Minibinder design against a TetR family transcriptional regulator

The target was a TetR family transcriptional regulator from Alphaproteobacteria, or possibly one domain of it.

Target sequence: MTTKAPPPPRQRKERKDNADRRRKQLIEATLRSVVENGLSRTTLATVANAAGLSQGVAVFYFKSKDMLLAAALEYQYSIYADTWRNAVAEAGAEPAERLAALIRADFSPVVCNREALAVWFSFWGEASFRPRYAESARDFDVQRGAALYELCRELLPNASETEARDVAFCIDSLTDGFWQKLYLTPESFSIEEGLRLTMAHLRMVFPAHKTTFAD

Starting binder sequence: LRRFKKKLDAMLDILNAAYEKAKEEEDEGGDDDEKEEAAAMKKKIFRMMRRVVDAYEMVEEAIEREEAAQ

Predicted structure:
Amino acid sequence: MTTKAPPPPRQRKERKDNADRRRKQLIEATLRSVVENGLSRTTLATVANAAGLSQGVAVFYFKSKDMLLAAALEYQYSIYADTWRNAVAEAGAEPAERLAALIRADFSPVVCNREALAVWFSFWGEASFRPRYAESARDFDVQRGAALYELCRELLPNASETEARDVAFCIDSLTDGFWQKLYLTPESFSIEEGLRLTMAHLRMVFPAHKTTFAD
Amino acid sequence: LRRFKKKLDAMLDILNAAYEKAKEEEDEGGDDDEKEEAAAMKKKIFRMMRRVVDAYEMVEEAIEREEAAQ
Repeated sequence: MTTKAPPPPRQRKERKDNADRRRKQLIEATLRSVVENGLSRTTLATVANAAGLSQGVAVFYFKSKDMLLAAALEYQYSIYADTWRNAVAEAGAEPAERLAALIRADFSPVVCNREALAVWFSFWGEASFRPRYAESARDFDVQRGAALYELCRELLPNASETEARDVAFCIDSLTDGFWQKLYLTPESFSIEEGLRLTMAHLRMVFPAHKTTFAD
Repeated sequence: LRRFKKKLDAMLDILNAAYEKAKEEEDEGGDDDEKEEAAAMKKKIFRMMRRVVDAYEMVEEAIEREEAAQ
């Protein structure tokens, strides 16, 4: 009787790398389909075809449309989270500079473009009907909320915890509102205006730090 | 190689259908013994699908090498 040896380590790493590439191909094709066709017309078949893969291979990696869409949303969130986290990490030690960097990241071309906004609003429009989307978002939303809260605590040392949380929540909500205007009325609202208005708001909330939040 | 790739695709279609049937029997089947049998079948089908996908990807790489050499 004979047994097959396990594949050499190089072949196992190469197979894992190929699987990661296939998952990414399918995720990226999914995001393109959501932009071009909307969520309702995105299927495993159309995504597999757009990725140059068979539907059977797509089913192997993701099992269902719902799981593929949830993975695509999580990927979108990871790009968004990496962008603001890196901006904060590269900013100076002052909390006002870190908050300004976080805000500028929200309006950067990496995260604040027509295609990214279309994805966000497509998924958010479906969130109440698809609990898995809310699950995919939860850890990212918690991490961003905590980061904003801690910055607001540092910037408002005499405020209560409730006041700092309210300020952080309002800042986060304001940038979402500007993303909505950028998506719905791009002919009359620009990235530059959204960033300008957000900084103007920060100057009102944190008057001791006006020079940091200049234009 | 393209004919073999098409056969692997057809095998995946059959395995996907069998997988979905086993999943339905596991989720909404009869007694506990029937559900356990469906779960075991689903797992076996998934292992076969993995081997077919590995072969599919090997064939794709071989086609790409032939086209690059032309």

All structures and binding effects here were computed, and only experiments could confirm them.

1. The first mutant combined E20Q in binder helix 1 with V53H in helix 2. Neither Glu20 nor Val53 had dependable contacts, because the starting design could not be placed reliably on the target. The calculation disfavored the pair. The mutant's position was also uncertain, leaving no contacts to explain the result, and the starting design was kept.

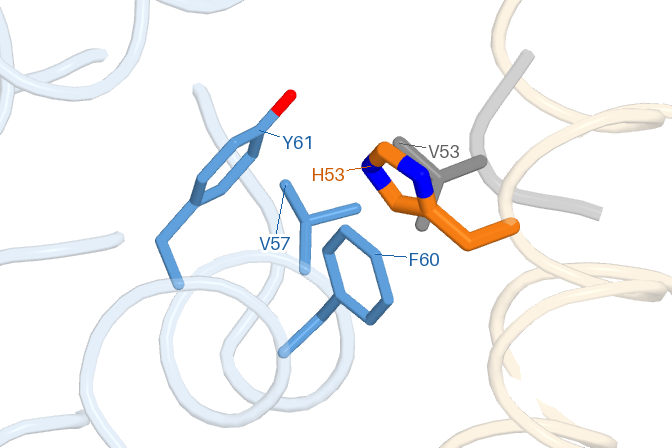
V53H near target Val57, Phe60 and Tyr61, with the old side chain in gray, the new one in orange and target residues in blue. Only one of the repeated predictions is pictured each time, with dashes for its possible hydrogen bonds; the text counts only contacts that most of the models share.

2. N16D added a negative charge to helix 1 of the starting design, and F46L removed an aromatic ring from helix 2. Neither original residue had a known partner. This mutant was a poorer predicted binder and was dropped. It too lacked a reliable placement, so the cause remained unclear.

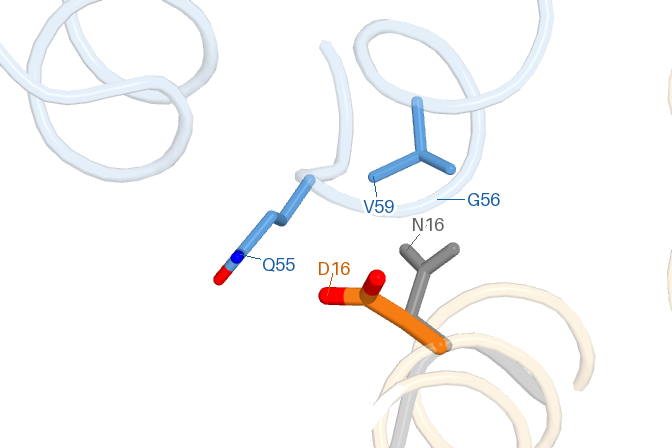
N16D near target Gln55, Gly56 and Val59, with the old binder superimposed on the mutant's pose.

3. D9S in helix 1 and E57Q in helix 2 neutralized two acidic residues of the starting design, both without established contacts. The replacements were expected to hurt and were not kept. Again, no trustworthy binding mode emerged to show why.

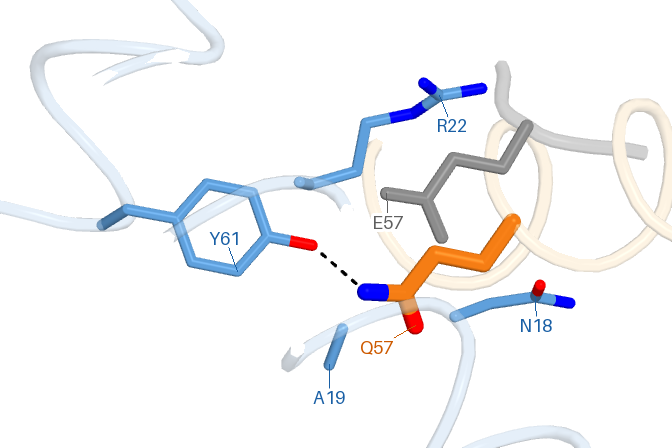
E57Q near target Asn18, Ala19, Arg22 and Tyr61.

4. N16A and E20L exchanged polar residues one turn apart on helix 1, still without known partners, for nonpolar ones. Predicted affinity increased, and this became the best design so far. The binder now had a defined position, with Ala16 and Leu20 both against target Val59. Together they probably formed a hydrophobic patch that could cover the valine without the cost of stripping water from an amide or carboxylate.

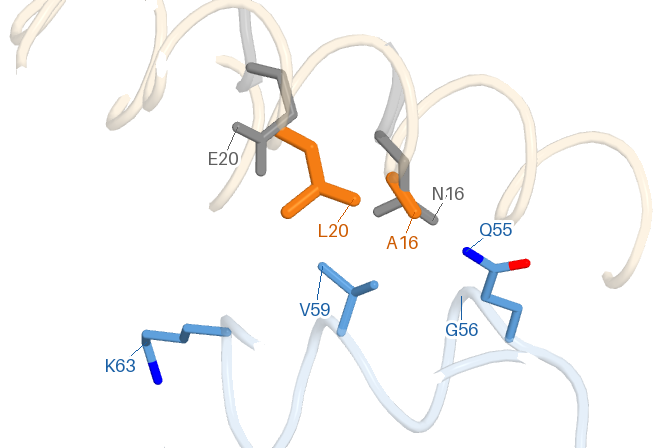
N16A and E20L near target Gln55, Gly56, Val59 and Lys63.

5. F46Y and V53F were made in helix 2, where Phe46 had rested on target Phe60 and Lys63, and Val53 on target Phe60. The calculation strongly favored this mutant, and both replacements were carried forward. Tyr46 kept the old packing and added a hydrogen bond to the backbone of target Phe60, while Phe53 reached target Val57, Phe60 and Tyr61. Elsewhere, binder Leu20 met target Leu44, binder Lys23 met target Ser64, and binder Glu57 traded a hydrogen bond to target Tyr61 for a salt bridge with target Arg22. Fuller coverage of the hydrophobic surface was a plausible reason, though the two replacements were not tested separately.

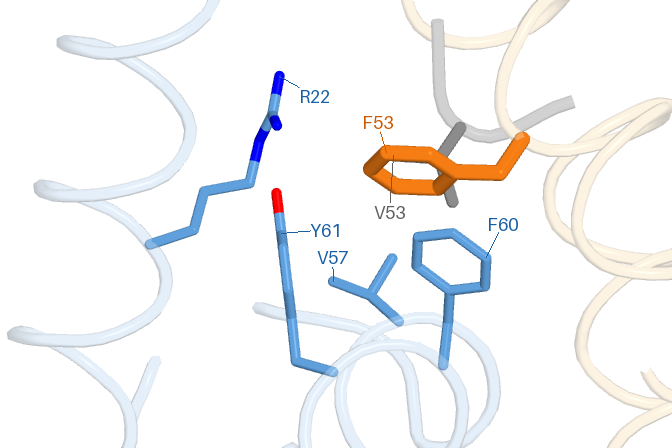
V53F near target Arg22, Val57, Phe60 and Tyr61.

6. K23I replaced the helix 1 lysine lying against target Ser64, and F53D replaced the ring that covered target Val57, Phe60 and Tyr61. Predicted affinity decreased sharply, and the mutant was discarded. The model could no longer place the binder reliably. A short, charged aspartate would suit that hydrophobic surface poorly, but K23I may also have contributed.

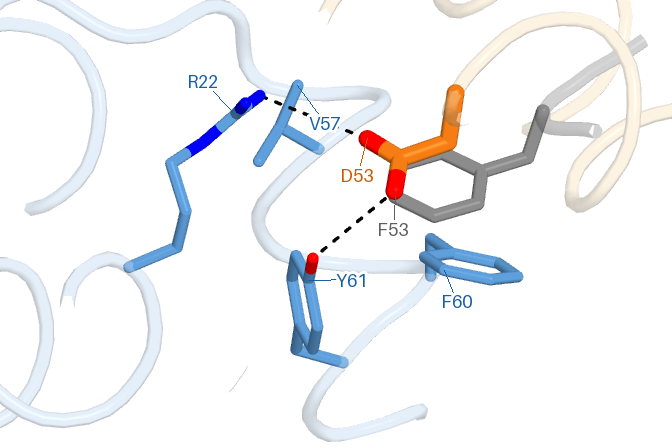
F53D near target Arg22, Val57, Phe60 and Tyr61.

7. E57Q and E60G removed two helix 2 glutamates, each salt-bridged to target Arg22. The result was a much poorer predicted binder, so both glutamates stayed. Gln57 lay against target Arg15 and hydrogen-bonded to its backbone, Gly60 had no persistent contact, and binder Leu20 lost target Leu44. Leaving the arginine without its acidic partners was the likely cost, and glycine may also have weakened the helix.

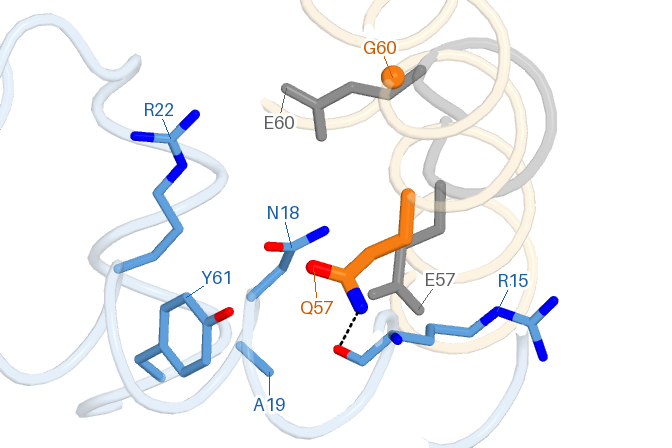
E57Q and E60G near target Arg15, Asn18, Ala19, Arg22 and Tyr61.

8. D9E lengthened a helix 1 residue that had touched and hydrogen-bonded to target Ser54, while M58D replaced a helix 2 methionine that only grazed target Arg15. The pair was expected to help, and the mutant became the best design so far. Glu9 still touched the serine but lost the hydrogen bond, and Asp58 formed a salt bridge with target Arg15. Binder Glu57 also settled against that arginine, and binder Glu61 gained a hydrogen bond to target Gln11. Better charge pairing around the arginine seemed the likeliest explanation, although neither replacement was tried alone.

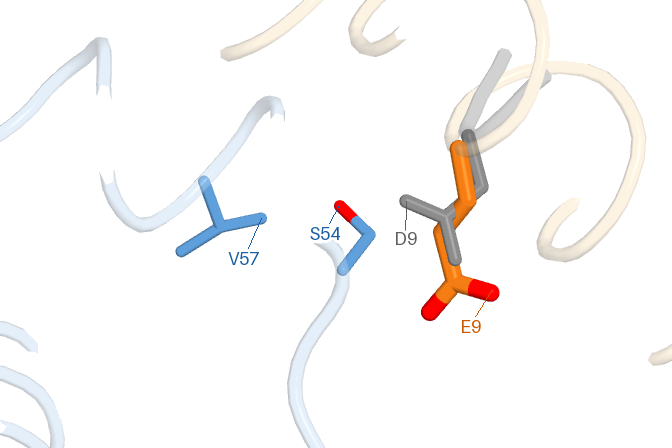
D9E near target Ser54 and Val57.

9. L20T and K23R altered helix 1, where Leu20 had packed against target Leu44 and Val59, and Lys23 against target Ser64. Predicted affinity was essentially unchanged, and the mutant was not adopted. Arg23 kept the serine contact, whereas the smaller Thr20 had no lasting partner. The leucine's packing was apparently dispensable in this more developed interface, unless the arginine made up for it.

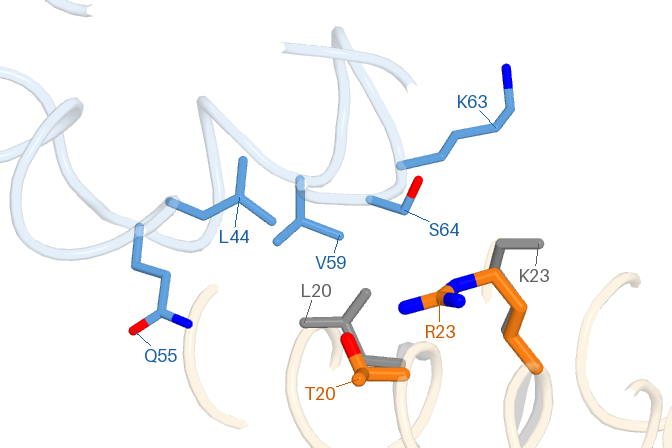
L20T and K23R near target Leu44, Gln55, Val59, Lys63 and Ser64.

10. Y46F removed the hydroxyl that bonded to the backbone of target Phe60, and E57K reversed the charge of a glutamate paired with target Arg15 and Arg22. The calculation disfavored this mutant, and it was set aside. Phe46 still packed on target Phe60 and Lys63, but Lys57 put a positive charge close to target Arg22. Binder Leu20 also lost target Leu44, and binder Phe53 lost target Val57. Repulsion in place of salt bridges probably mattered, though the missing hydroxyl could have played a part.

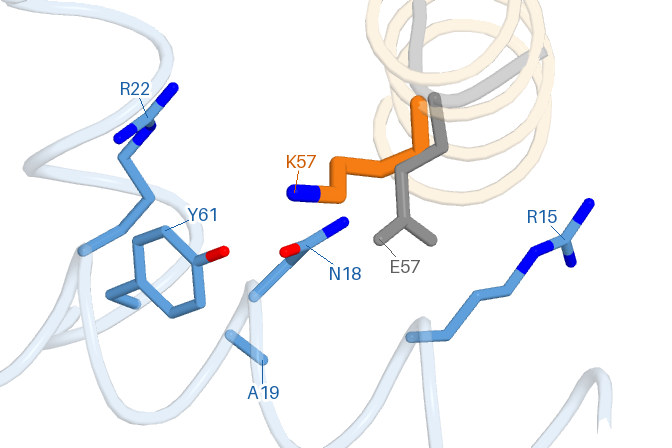
E57K near target Arg15, Asn18, Ala19, Arg22 and Tyr61.

11. E9R reversed the charge of the binder residue touching target Ser54, and Y56F trimmed a helix 2 tyrosine that rested on target Val57. The mutant was about as good a predicted binder as the best design so far, which was retained. Arg9 still touched the serine, while Phe56 merely brushed target Arg22. Binder Leu12 picked up target Val57, and binder Asp13 lost its bond to the backbone of target Gln55. Position 9 seemed indifferent to charge, as might be expected opposite a neutral serine.

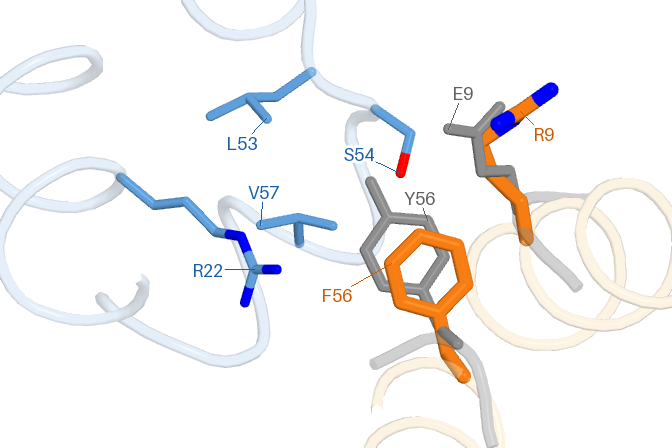
E9R and Y56F near target Arg22, Leu53, Ser54 and Val57.

12. D13N neutralized a helix 1 aspartate that hydrogen-bonded to target Ser54 and the backbone of target Gln55 and Gly56. It came with D33G, at a helix 2 site with no regular target contact. The calculation showed no real preference, and neither replacement was kept. Asn13 held only the bond to target Gly56, Gly33 stayed out of contact, and binder Leu12 gained target Val57. The lost bonds may have been worth little, since water can satisfy exposed polar groups.

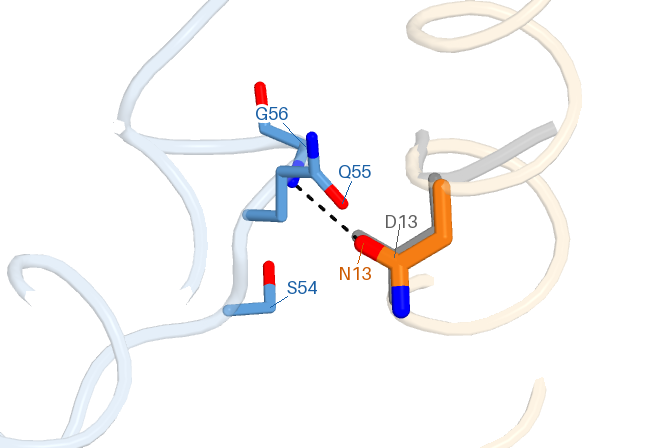
D13N near target Ser54, Gln55 and Gly56.

13. L20W put a bulky ring in place of the leucine against target Leu44 and Val59, and E60I replaced a glutamate salt-bridged to target Arg22. These replacements were expected to hurt badly and were rejected. No dependable binding mode remained. Tryptophan may have been too large for the site, and isoleucine could not pair with the arginine, but the two effects could not be separated.

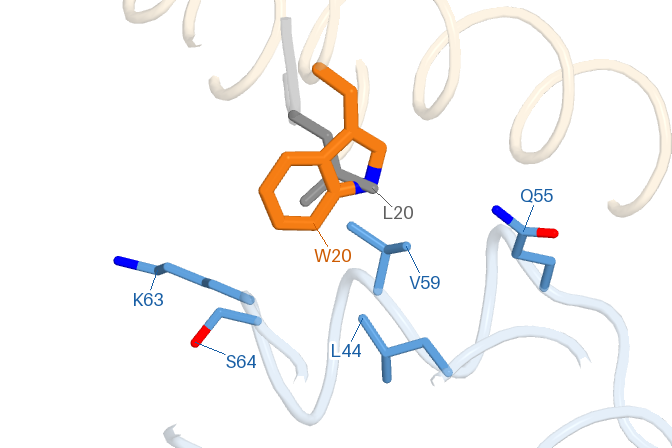
L20W near target Leu44, Gln55, Val59, Lys63 and Ser64.

14. D13N was combined with Y46F, altering the binder's hydrogen-bonding partners for target Ser54, Gln55 and Gly56 and for the backbone of target Phe60. Predicted affinity hardly moved, so the best design so far stood. Asn13 again bonded only to target Gly56, and Phe46 kept its packing on target Phe60 and Lys63. The tyrosine hydroxyl therefore appeared optional, pointing to E57K as the main liability in mutant 10.

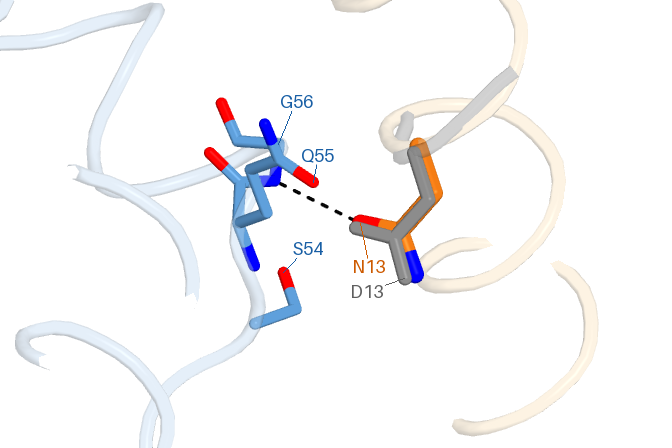
D13N, as modelled in this mutant, near target Ser54, Gln55 and Gly56.

15. F53Y added a hydroxyl to the ring covering target Val57, Phe60 and Tyr61, and Y56M replaced the tyrosine on target Val57. The calculation was neutral, and the mutant was not taken forward. Tyr53 packed on target Phe60 and Tyr61 and hydrogen-bonded to target Arg22 and Tyr61, while Met56 scarcely reached target Val57, which binder Leu12 now touched. Binder Glu9 lost target Ser54, binder Asp13 its bond to target Gln55, and binder Glu60 its salt bridge with target Arg22. Gains and losses may simply have cancelled.

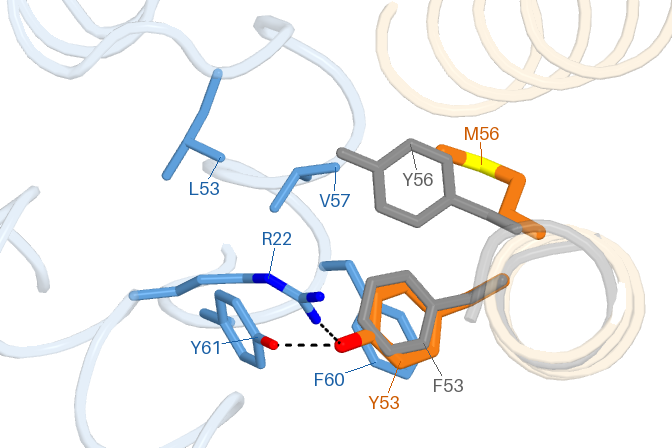
F53Y and Y56M near target Arg22, Leu53, Val57, Phe60 and Tyr61.

The best design overall was mutant 8, which carried D9E, N16A, E20L, F46Y, V53F and M58D. It was a far better predicted binder than the starting design, with a confidently modelled interface.

Final binder sequence: LRRFKKKLEAMLDILAAAYLKAKEEEDEGGDDDEKEEAAAMKKKIYRMMRRVFDAYEDVEEAIEREEAAQ

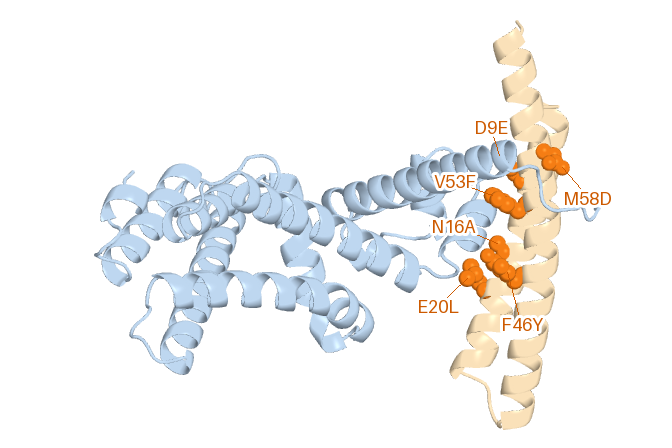
The final complex, with the target in pale blue, the binder in pale orange and side chains that differ from the start as orange spheres.

The predictions favored a binder that covered the hydrophobic surface around target Val57, Val59, Phe60 and Tyr61. That meant aromatic rings at binder positions 46 and 53, with either phenylalanine or tyrosine acceptable, and nonpolar Ala16 and Leu20 against target Val59, although threonine was tolerated at 20 alongside K23R. Binder Tyr19, Met49, Arg50 and Tyr56 completed this packing.

The predictions also favored acidic residues facing target Arg15 and Arg22, supplied by binder Glu57, Asp58, Glu60 and Glu61, though Glu61 also lay near the like-charged target Glu14. Binder positions 9 and 13, beside target Ser54, were more forgiving, and extra hydrogen bonds there or from position 46 brought no clear predicted benefit. The changes to avoid, all inferred from paired replacements, were a positive charge at binder position 57, removal of the acids at 57 and 60, an aspartate or histidine at 53, and possibly a residue as large as tryptophan at 20.